# Shaping a nanobody against a DUF3179 protein

The target is a DUF3179 domain-containing protein from Bryobacterales, or possibly one domain of it. Every structure and outcome here is a computational prediction, not a measurement.

Target sequence: MKPHRRTFLALLLGAPWAALPAERSARGTLTMAGGRPALRTPAGALVYPSGDEPTMGVLRDQRLLGFDMELMGAFTSPDRFTVNPIHTRSIFVHRDGKRLMVTYWCDVCAIRTYTPGKCWCCQEETALDLREKDDAP

Starting nanobody, 119 residues: QVKLQESGGGLVQPGGSLRLSCASSVPISKLTLVGWYRQAPGKQRELVAGIVRGLGNIYADSVKGRFTISRDDAKNTVFLQMNSLTTEDTAVYYCNAIRLRGYRVRFYWGQGTQVTVSS

The predicted pose of the binder on its target:
Amino acid sequence: MKPHRRTFLALLLGAPWAALPAERSARGTLTMAGGRPALRTPAGALVYPSGDEPTMGVLRDQRLLGFDMELMGAFTSPDRFTVNPIHTRSIFVHRDGKRLMVTYWCDVCAIRTYTPGKCWCCQEETALDLREKDDAP
Amino acid sequence: QVKLQESGGGLVQPGGSLRLSCASSVPISKLTLVGWYRQAPGKQRELVAGIVRGLGNIYADSVKGRFTISRDDAKNTVFLQMNSLTTEDTAVYYCNAIRLRGYRVRFYWGQGTQVTVSS
């Protein structure tokens, strides 16, 4: 069986014992620039996130505009950032000293989801619901 | 609950102007966003302009420089001044508010006002 490729990548970079690159974060205020979502860093620079369609659906949610957000993933250039598609690990709002997951909640059906839209059960628009990641039911 | 009432729509010739108003049942300071979306026939609803807590005013690229959003806090009212109108601006314009209560963020929508730009 082939060995795990983590060590091979590190050896190619001249660091034979180095682990694979750690996941990075991008932090800033969510805004719109050039018709697309962007994070404005504290220094005033713009970072443009990308990701799968569900991820971009969250980042285009206007209810998140102006929030202090943290995205987990990797920079593909100084101003471009690819977001990890597992939203419970990759999309956060910082508020009141807490790091909150972005979730969506249907009051009528008591259903939680992780992308914006109408509830599949009752067709009411879901509310954006910010939750601490600890023991969510 | 946030109730929103739009006014000021109508028929106008290309190059003309309209001012839309949106009266809110709650103070503008309690909203994280207030502004306008529009929906043309066969198209998806799109953000036109908004006043966003922490960011200020934002505009869609297609209206930047021609539309101006403003507010009157004493009247709980938001305005959209629409200048240099073209037929591409024809749509139903919806007032929209976003309110954070606790950790839940909800949209609220007005009924819409028709803006028609034609010769």

Numbering runs sequentially along each chain, without an antibody scheme. The binder's CDR3 pairs backbones with a target strand, Tyr103 with target Leu130 and Val105 with target Leu128, while its Arg104 and Arg106 form salt bridges nearby. CDR2 rests around target Leu65, and framework Tyr37 lies against target Gln62. Each mutant is compared with the baseline, the best design so far.

## 1. What does p.Leu55Phe/p.Leu100Val do?

Binder Leu55 lies against target Thr29, Thr31, Leu65 and Gly66, and binder Leu100 against target Phe67 and Arg95. The modelled interface deteriorates sharply. The mutant has no reliable placement, so contacts cannot explain why. The ring may be too bulky, or valine too short.

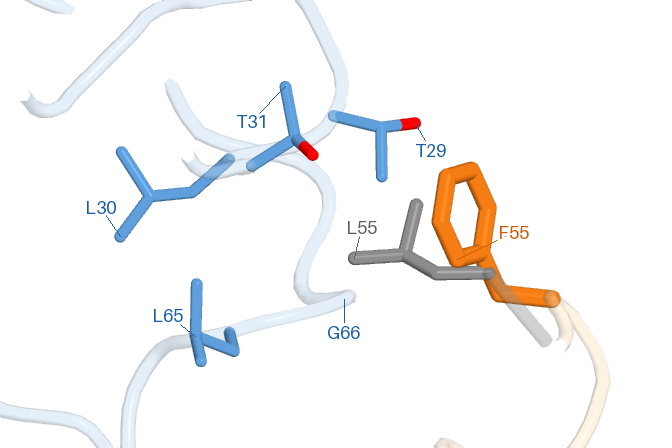
p.Leu55Phe, overlaid on the earlier pose near target Thr29, Thr31 and Leu65, with the old side chain gray, the new orange and target residues blue. Only one of the repeated predictions is pictured each time, with dashes for its possible hydrogen bonds; the description keeps to bonds found in a majority of the models.

## 2. How does p.Thr32Arg/p.Phe107Ser fare?

Binder Thr32, in CDR1, has no lasting contact, while Phe107, in CDR3, leans on target Arg63 and Glu125. The pair is predicted to strengthen binding and becomes the baseline. Arg32 reaches target Phe67, despite the like charge of target Arg95 nearby, and binder Val105 also meets that ring. Ser107 hydrogen-bonds to target Gln62 and still touches Arg63. Longer reach at one site or a small polar group at the other could account for the gain.

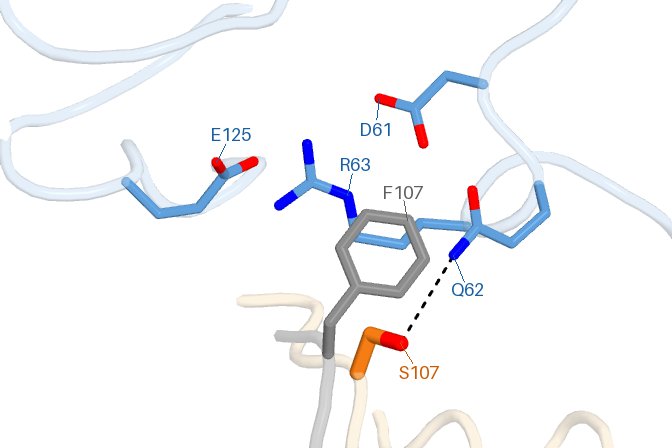
p.Phe107Ser beside target Gln62, Arg63 and Glu125.

## 3. What follows from p.Leu100Gln/p.Arg104Glu?

Binder Leu100 touches target Phe67 and Arg95. Binder Arg104 rests on target Trp105 and Ala127 and forms salt bridges with Asp107 and Asp129. The modelled interface deteriorates. Gln100 keeps only Phe67, while Glu104 loses the bridges and sits near target Asp107. Repulsion between the acids is a plausible cause.

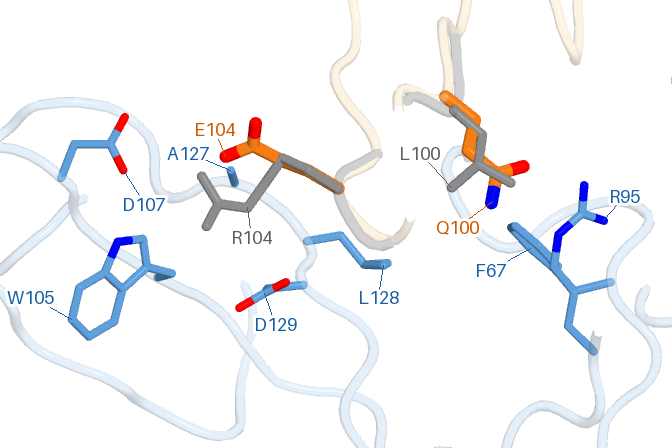
p.Leu100Gln/p.Arg104Glu with target Phe67, Arg95, Asp107 and Asp129.

## 4. What about p.Leu33Val/p.Leu100Glu?

Binder Leu33, in CDR1, contacts target Leu65, and binder Leu100 again lies against target Phe67 and Arg95. The modelled interface improves, and both replacements are kept. Val33 only grazes Leu65, while Glu100 preserves leucine's contacts and adds a salt bridge to Arg95. Binder Arg32 is no longer close to that arginine, and framework Leu47 meets target Met32. Better charge matching probably helps, though its share is not isolated.

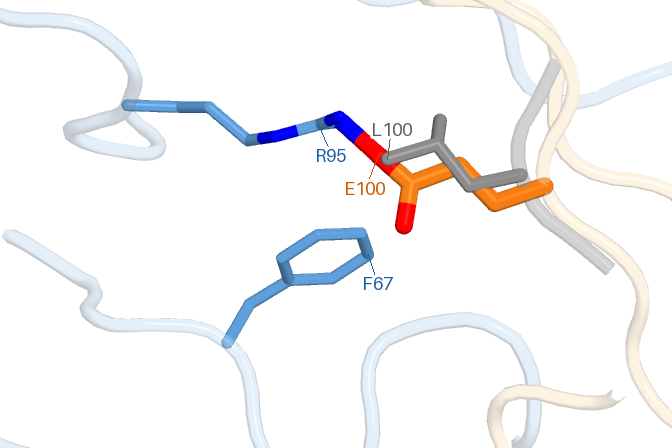
p.Leu100Glu beside target Phe67 and Arg95.

## 5. Does p.Val52Ile/p.Ile58Leu make a difference?

In CDR2, Val52 rests on target Leu65, and Ile58 skims target Thr31 and Leu65. Predicted binding is essentially unchanged, so the baseline stays. Ile52 retains Leu65, and Leu58 settles against target Met32. These similar hydrophobic side chains appear to do equivalent work.

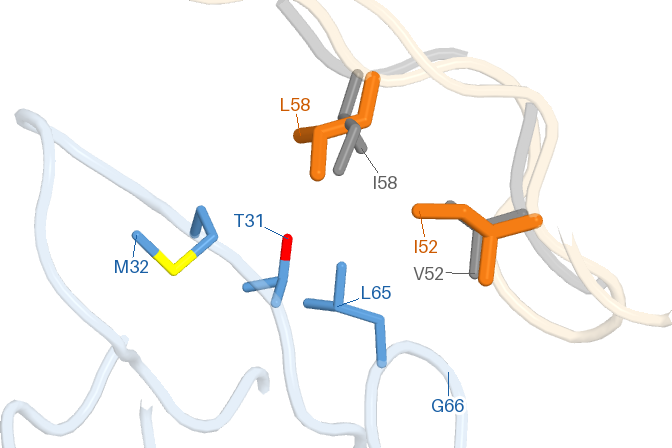
p.Val52Ile/p.Ile58Leu near target Thr31, Met32 and Leu65.

## 6. How does the interface respond to p.Val52Phe/p.Arg104Phe?

Binder Val52 contacts target Leu65, and binder Arg104 pairs with target Asp107 and Asp129. This mutant is predicted to weaken binding greatly. Phe52 still touches Leu65, and Phe104 lies against target Trp105 and Asp129, but the salt bridges disappear. A large nonpolar ring may suit the acidic patch poorly, or the added bulk in CDR2 may be responsible.

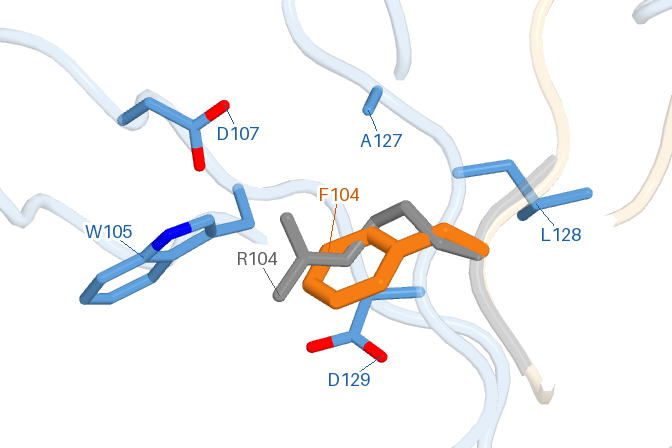
p.Arg104Phe near target Trp105, Asp107 and Asp129.

## 7. What happens with p.Arg32Lys/p.Arg53His?

In this baseline, binder Arg32 hydrogen-bonds to the backbone of target Leu65 and Gly66 and rests on Phe67. Arg53, in CDR2, just brushes target Gly66. The modelled interface deteriorates. His53 remains marginal, while Lys32 keeps Phe67 but loses the hydrogen bonds. Arginine's broad guanidinium group may engage this backbone in a way that positive charge alone cannot.

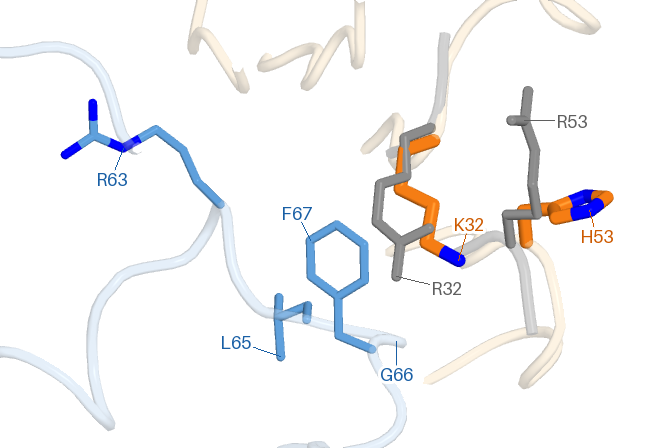
p.Arg32Lys/p.Arg53His beside target Leu65, Gly66 and Phe67.

## 8. What is the effect of p.Arg32His/p.Ser107Thr?

Binder Arg32 grips the backbone of target Leu65 and Gly66, and binder Ser107 hydrogen-bonds to target Gln62. The replacements are predicted to weaken binding. His32 keeps the bond to Leu65 but merely touches Gly66 and Phe67, and Thr107 scarcely reaches Gln62 or Arg63. Binder Tyr37 gains a hydrogen bond to Gln62, while binder Leu47 leaves target Met32. Looser contact at either replaced site could explain the decline.

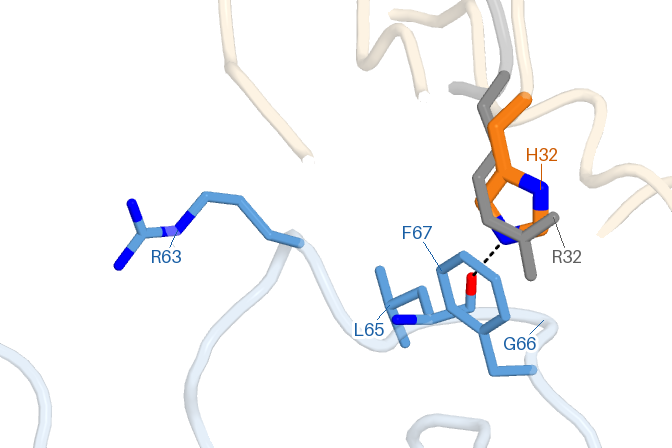
p.Arg32His near target Leu65, Gly66 and Phe67.

## 9. Where does p.Leu55Val/p.Glu100Met lead?

Binder Leu55 covers target Thr29, Thr31 and Gly66, and binder Glu100 pairs with target Arg95. The modelled interface holds about level, and the baseline stands. Val55 makes only faint contact, and Met100 touches target Phe67 and Arg95 without a salt bridge. Binder Ile58 takes over target Leu65 from Val52, binder Asp61 hydrogen-bonds to the backbone of target Gly34, and binder Tyr103 meets target Lys98. These gains may offset the losses, and the bridge seems dispensable here.

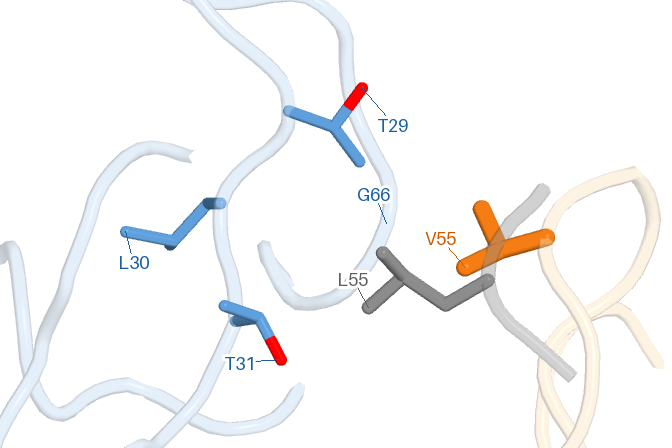
p.Leu55Val near target Thr29, Thr31 and Gly66.

## 10. What comes of p.Leu55Gln/p.Asn96Lys?

Binder Leu55 sits on target Thr29, Thr31 and Gly66, while Asn96, at the base of CDR3, grazes target Gln62. Predicted binding weakens substantially. Gln55 hydrogen-bonds to target Thr31 and the Leu30 backbone, but Lys96 finds no stable partner. Binder Ser107 loses its bond to Gln62, and binder Arg32 and Arg104 sit near target Arg95 and Arg112, respectively. The new hydrogen bonds may not repay the loss of a hydrophobic side chain, or lysine may disturb its neighbors.

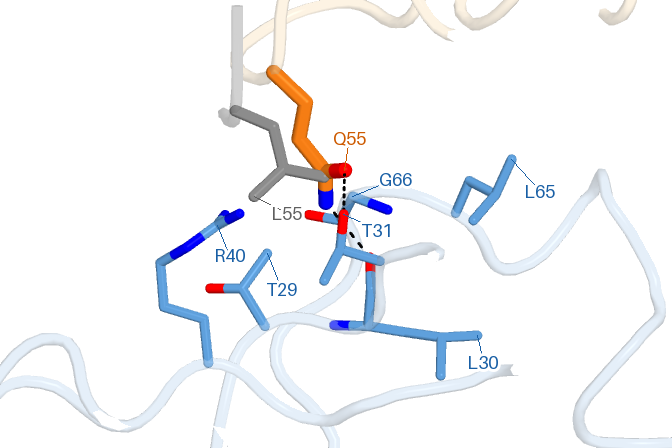
p.Leu55Gln near target Thr29, Leu30, Thr31 and Gly66.

## 11. How does p.Leu55Thr/p.Ser107His compare?

Binder Leu55 contacts target Thr29, Thr31 and Gly66, and binder Ser107 contacts target Gln62 and Arg63. The modelled interface deteriorates. His107 preserves the Gln62 hydrogen bond and adds target Glu125, but Thr55 makes little contact and binder Val52 leaves target Leu65. Since similarly sized valine is tolerated in mutant 9, threonine's polarity is a possible cause, though the accompanying replacements differ.

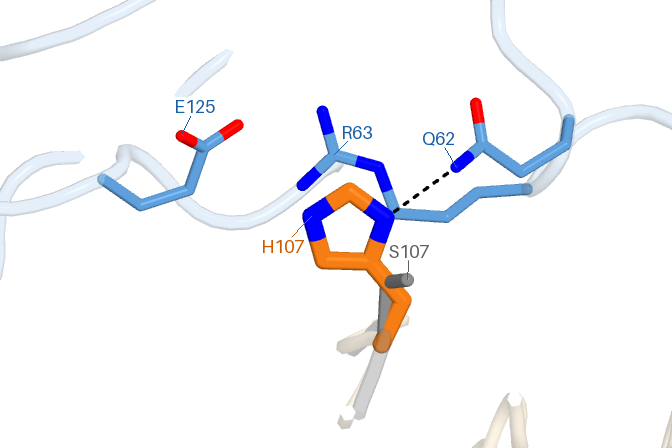
p.Ser107His beside target Gln62, Arg63 and Glu125.

## 12. What does p.Asn96Lys/p.Arg106Ala change?

Binder Asn96 lightly touches target Gln62, while binder Arg106 forms a salt bridge with target Asp107 and rests on Ala127. The modelled interface deteriorates severely. Ala106 makes no lasting contact. Binder Lys96 and Tyr37 hydrogen-bond to Gln62, and Ser107 no longer does. The lost bridge may matter, but both Lys96 mutants fare very poorly and lose the same serine bond, which also casts suspicion on lysine.

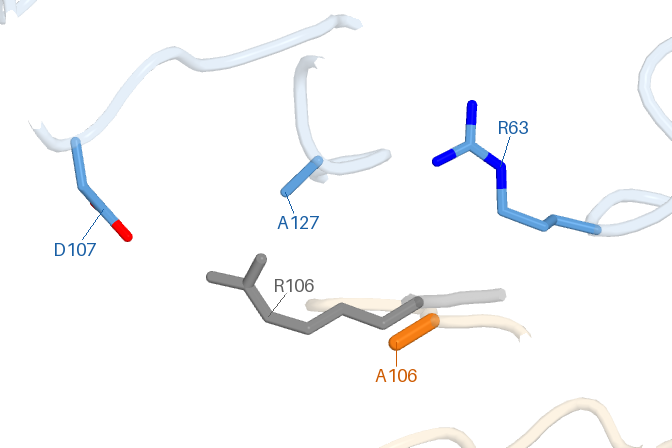
p.Arg106Ala near target Arg63, Asp107 and Ala127.

## 13. What results from p.Leu55Ile/p.Ser107Ala?

Binder Leu55 lies on target Thr29, Thr31 and Gly66, and binder Ser107 hydrogen-bonds to target Gln62. Predicted binding stays about the same, leaving the baseline in place. Ile55 reproduces leucine's contacts. Ala107 keeps target Arg63 without the hydrogen bond, and binder Tyr37 leaves Gln62. Serine's hydroxyl therefore appears not to be essential.

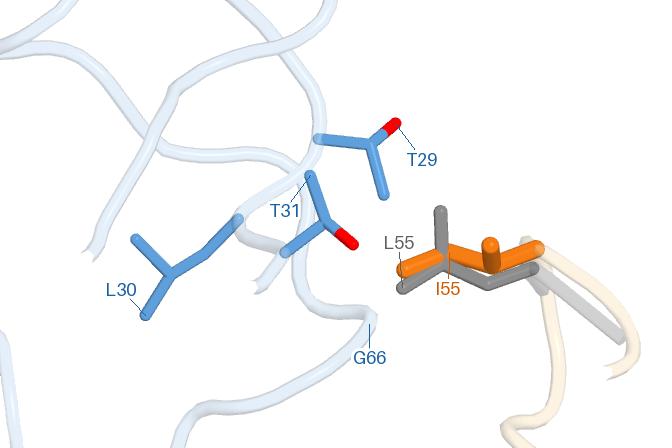
p.Leu55Ile against target Thr29, Thr31 and Gly66.

## 14. How does p.Val33Ala/p.Ile98Asn turn out?

Binder Val33 skims target Leu65, and Ile98, in CDR3, rests on target Gln62 and Arg63. The modelled interface improves, making this mutant the baseline. Ala33 has no persistent contact, while Asn98 hydrogen-bonds to Gln62 and retains Arg63. Binder Leu55 regains target Leu65, although binder Glu100 leaves target Phe67 and binder Arg104 nears target Arg112. An amide plausibly suits this polar helix better than isoleucine, but the smaller alanine may contribute too.

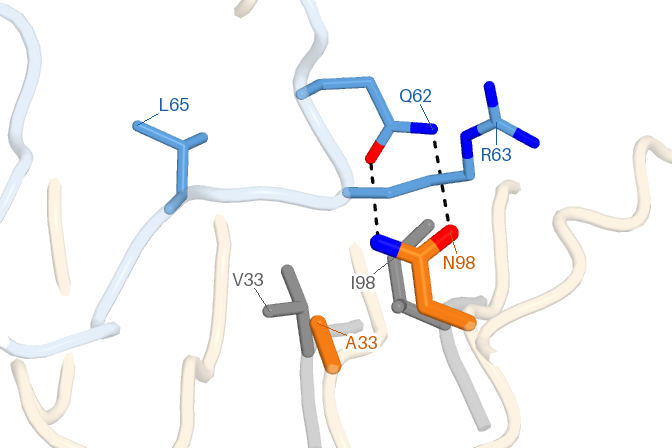
p.Val33Ala/p.Ile98Asn near target Gln62, Arg63 and Leu65.

## 15. What does p.Arg104Val/p.Ser107His bring?

Binder Arg104 pairs with target Asp107 and Asp129 but also sits near target Arg112 and Arg131. Binder Ser107 contacts target Gln62 and Arg63. The modelled interface shows no clear change, and neither replacement is kept. Val104 forms no salt bridges and makes only slight contact, while His107 hydrogen-bonds to target Gln62 and Glu125. Binder Asn96 gains a bond to Gln62, and binder Arg32 loses its bond to target Gly66. Reduced repulsion and the new bonds may balance the missing bridges.

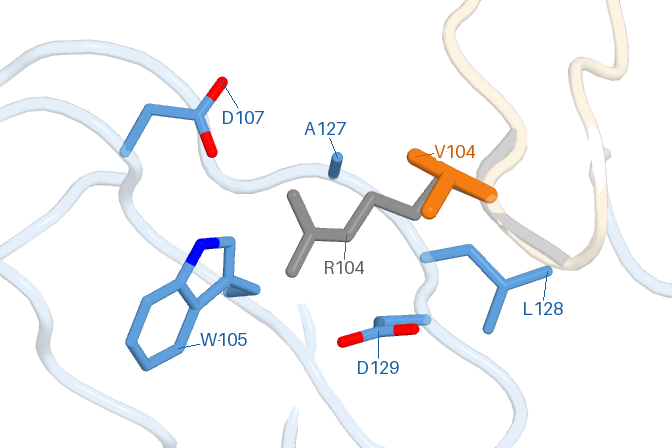
p.Arg104Val near target Trp105, Asp107 and Asp129.

## What this target wants from a binder

The best design is mutant 14, which carries p.Thr32Arg/p.Leu33Ala/p.Ile98Asn/p.Leu100Glu/p.Phe107Ser. Its interface is confidently modelled and greatly improved over the start.

Final sequence: QVKLQESGGGLVQPGGSLRLSCASSVPISKLRAVGWYRQAPGKQRELVAGIVRGLGNIYADSVKGRFTISRDDAKNTVFLQMNSLTTEDTAVYYCNANRERGYRVRSYWGQGTQVTVSS

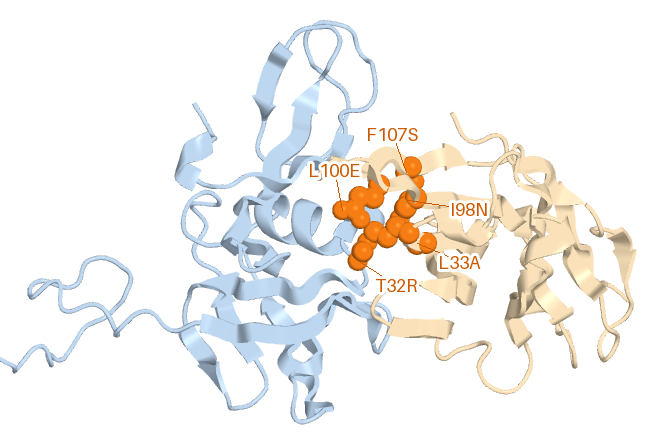
The final complex, with the target pale blue, the binder pale orange and side chains that differ from the start as orange spheres.

Because replacements come in pairs, preferences at single positions are inferences. The predicted interface rests on binder Tyr103 and Val105, never varied here, pairing with the target strand. Beside them, the predictions favor arginines at binder 104 and 106 facing the target's aspartates, although valine at 104 is tolerated alongside His107.

They also favor binder Arg32 on the backbone of target Leu65 and Gly66, and aliphatic side chains at binder 52 and 55, with a small residue at 33. Glutamate at binder 100 suits target Arg95, with methionine a possible alternative. Against the target's Gln62 and Arg63, they favor asparagine at binder 98 and a small serine or alanine at 107.

The predictions argue against binder lysine at 96, lysine or histidine at 32, phenylalanine at 52, aromatic or polar residues at 55, glutamate or phenylalanine at 104, and alanine at 106.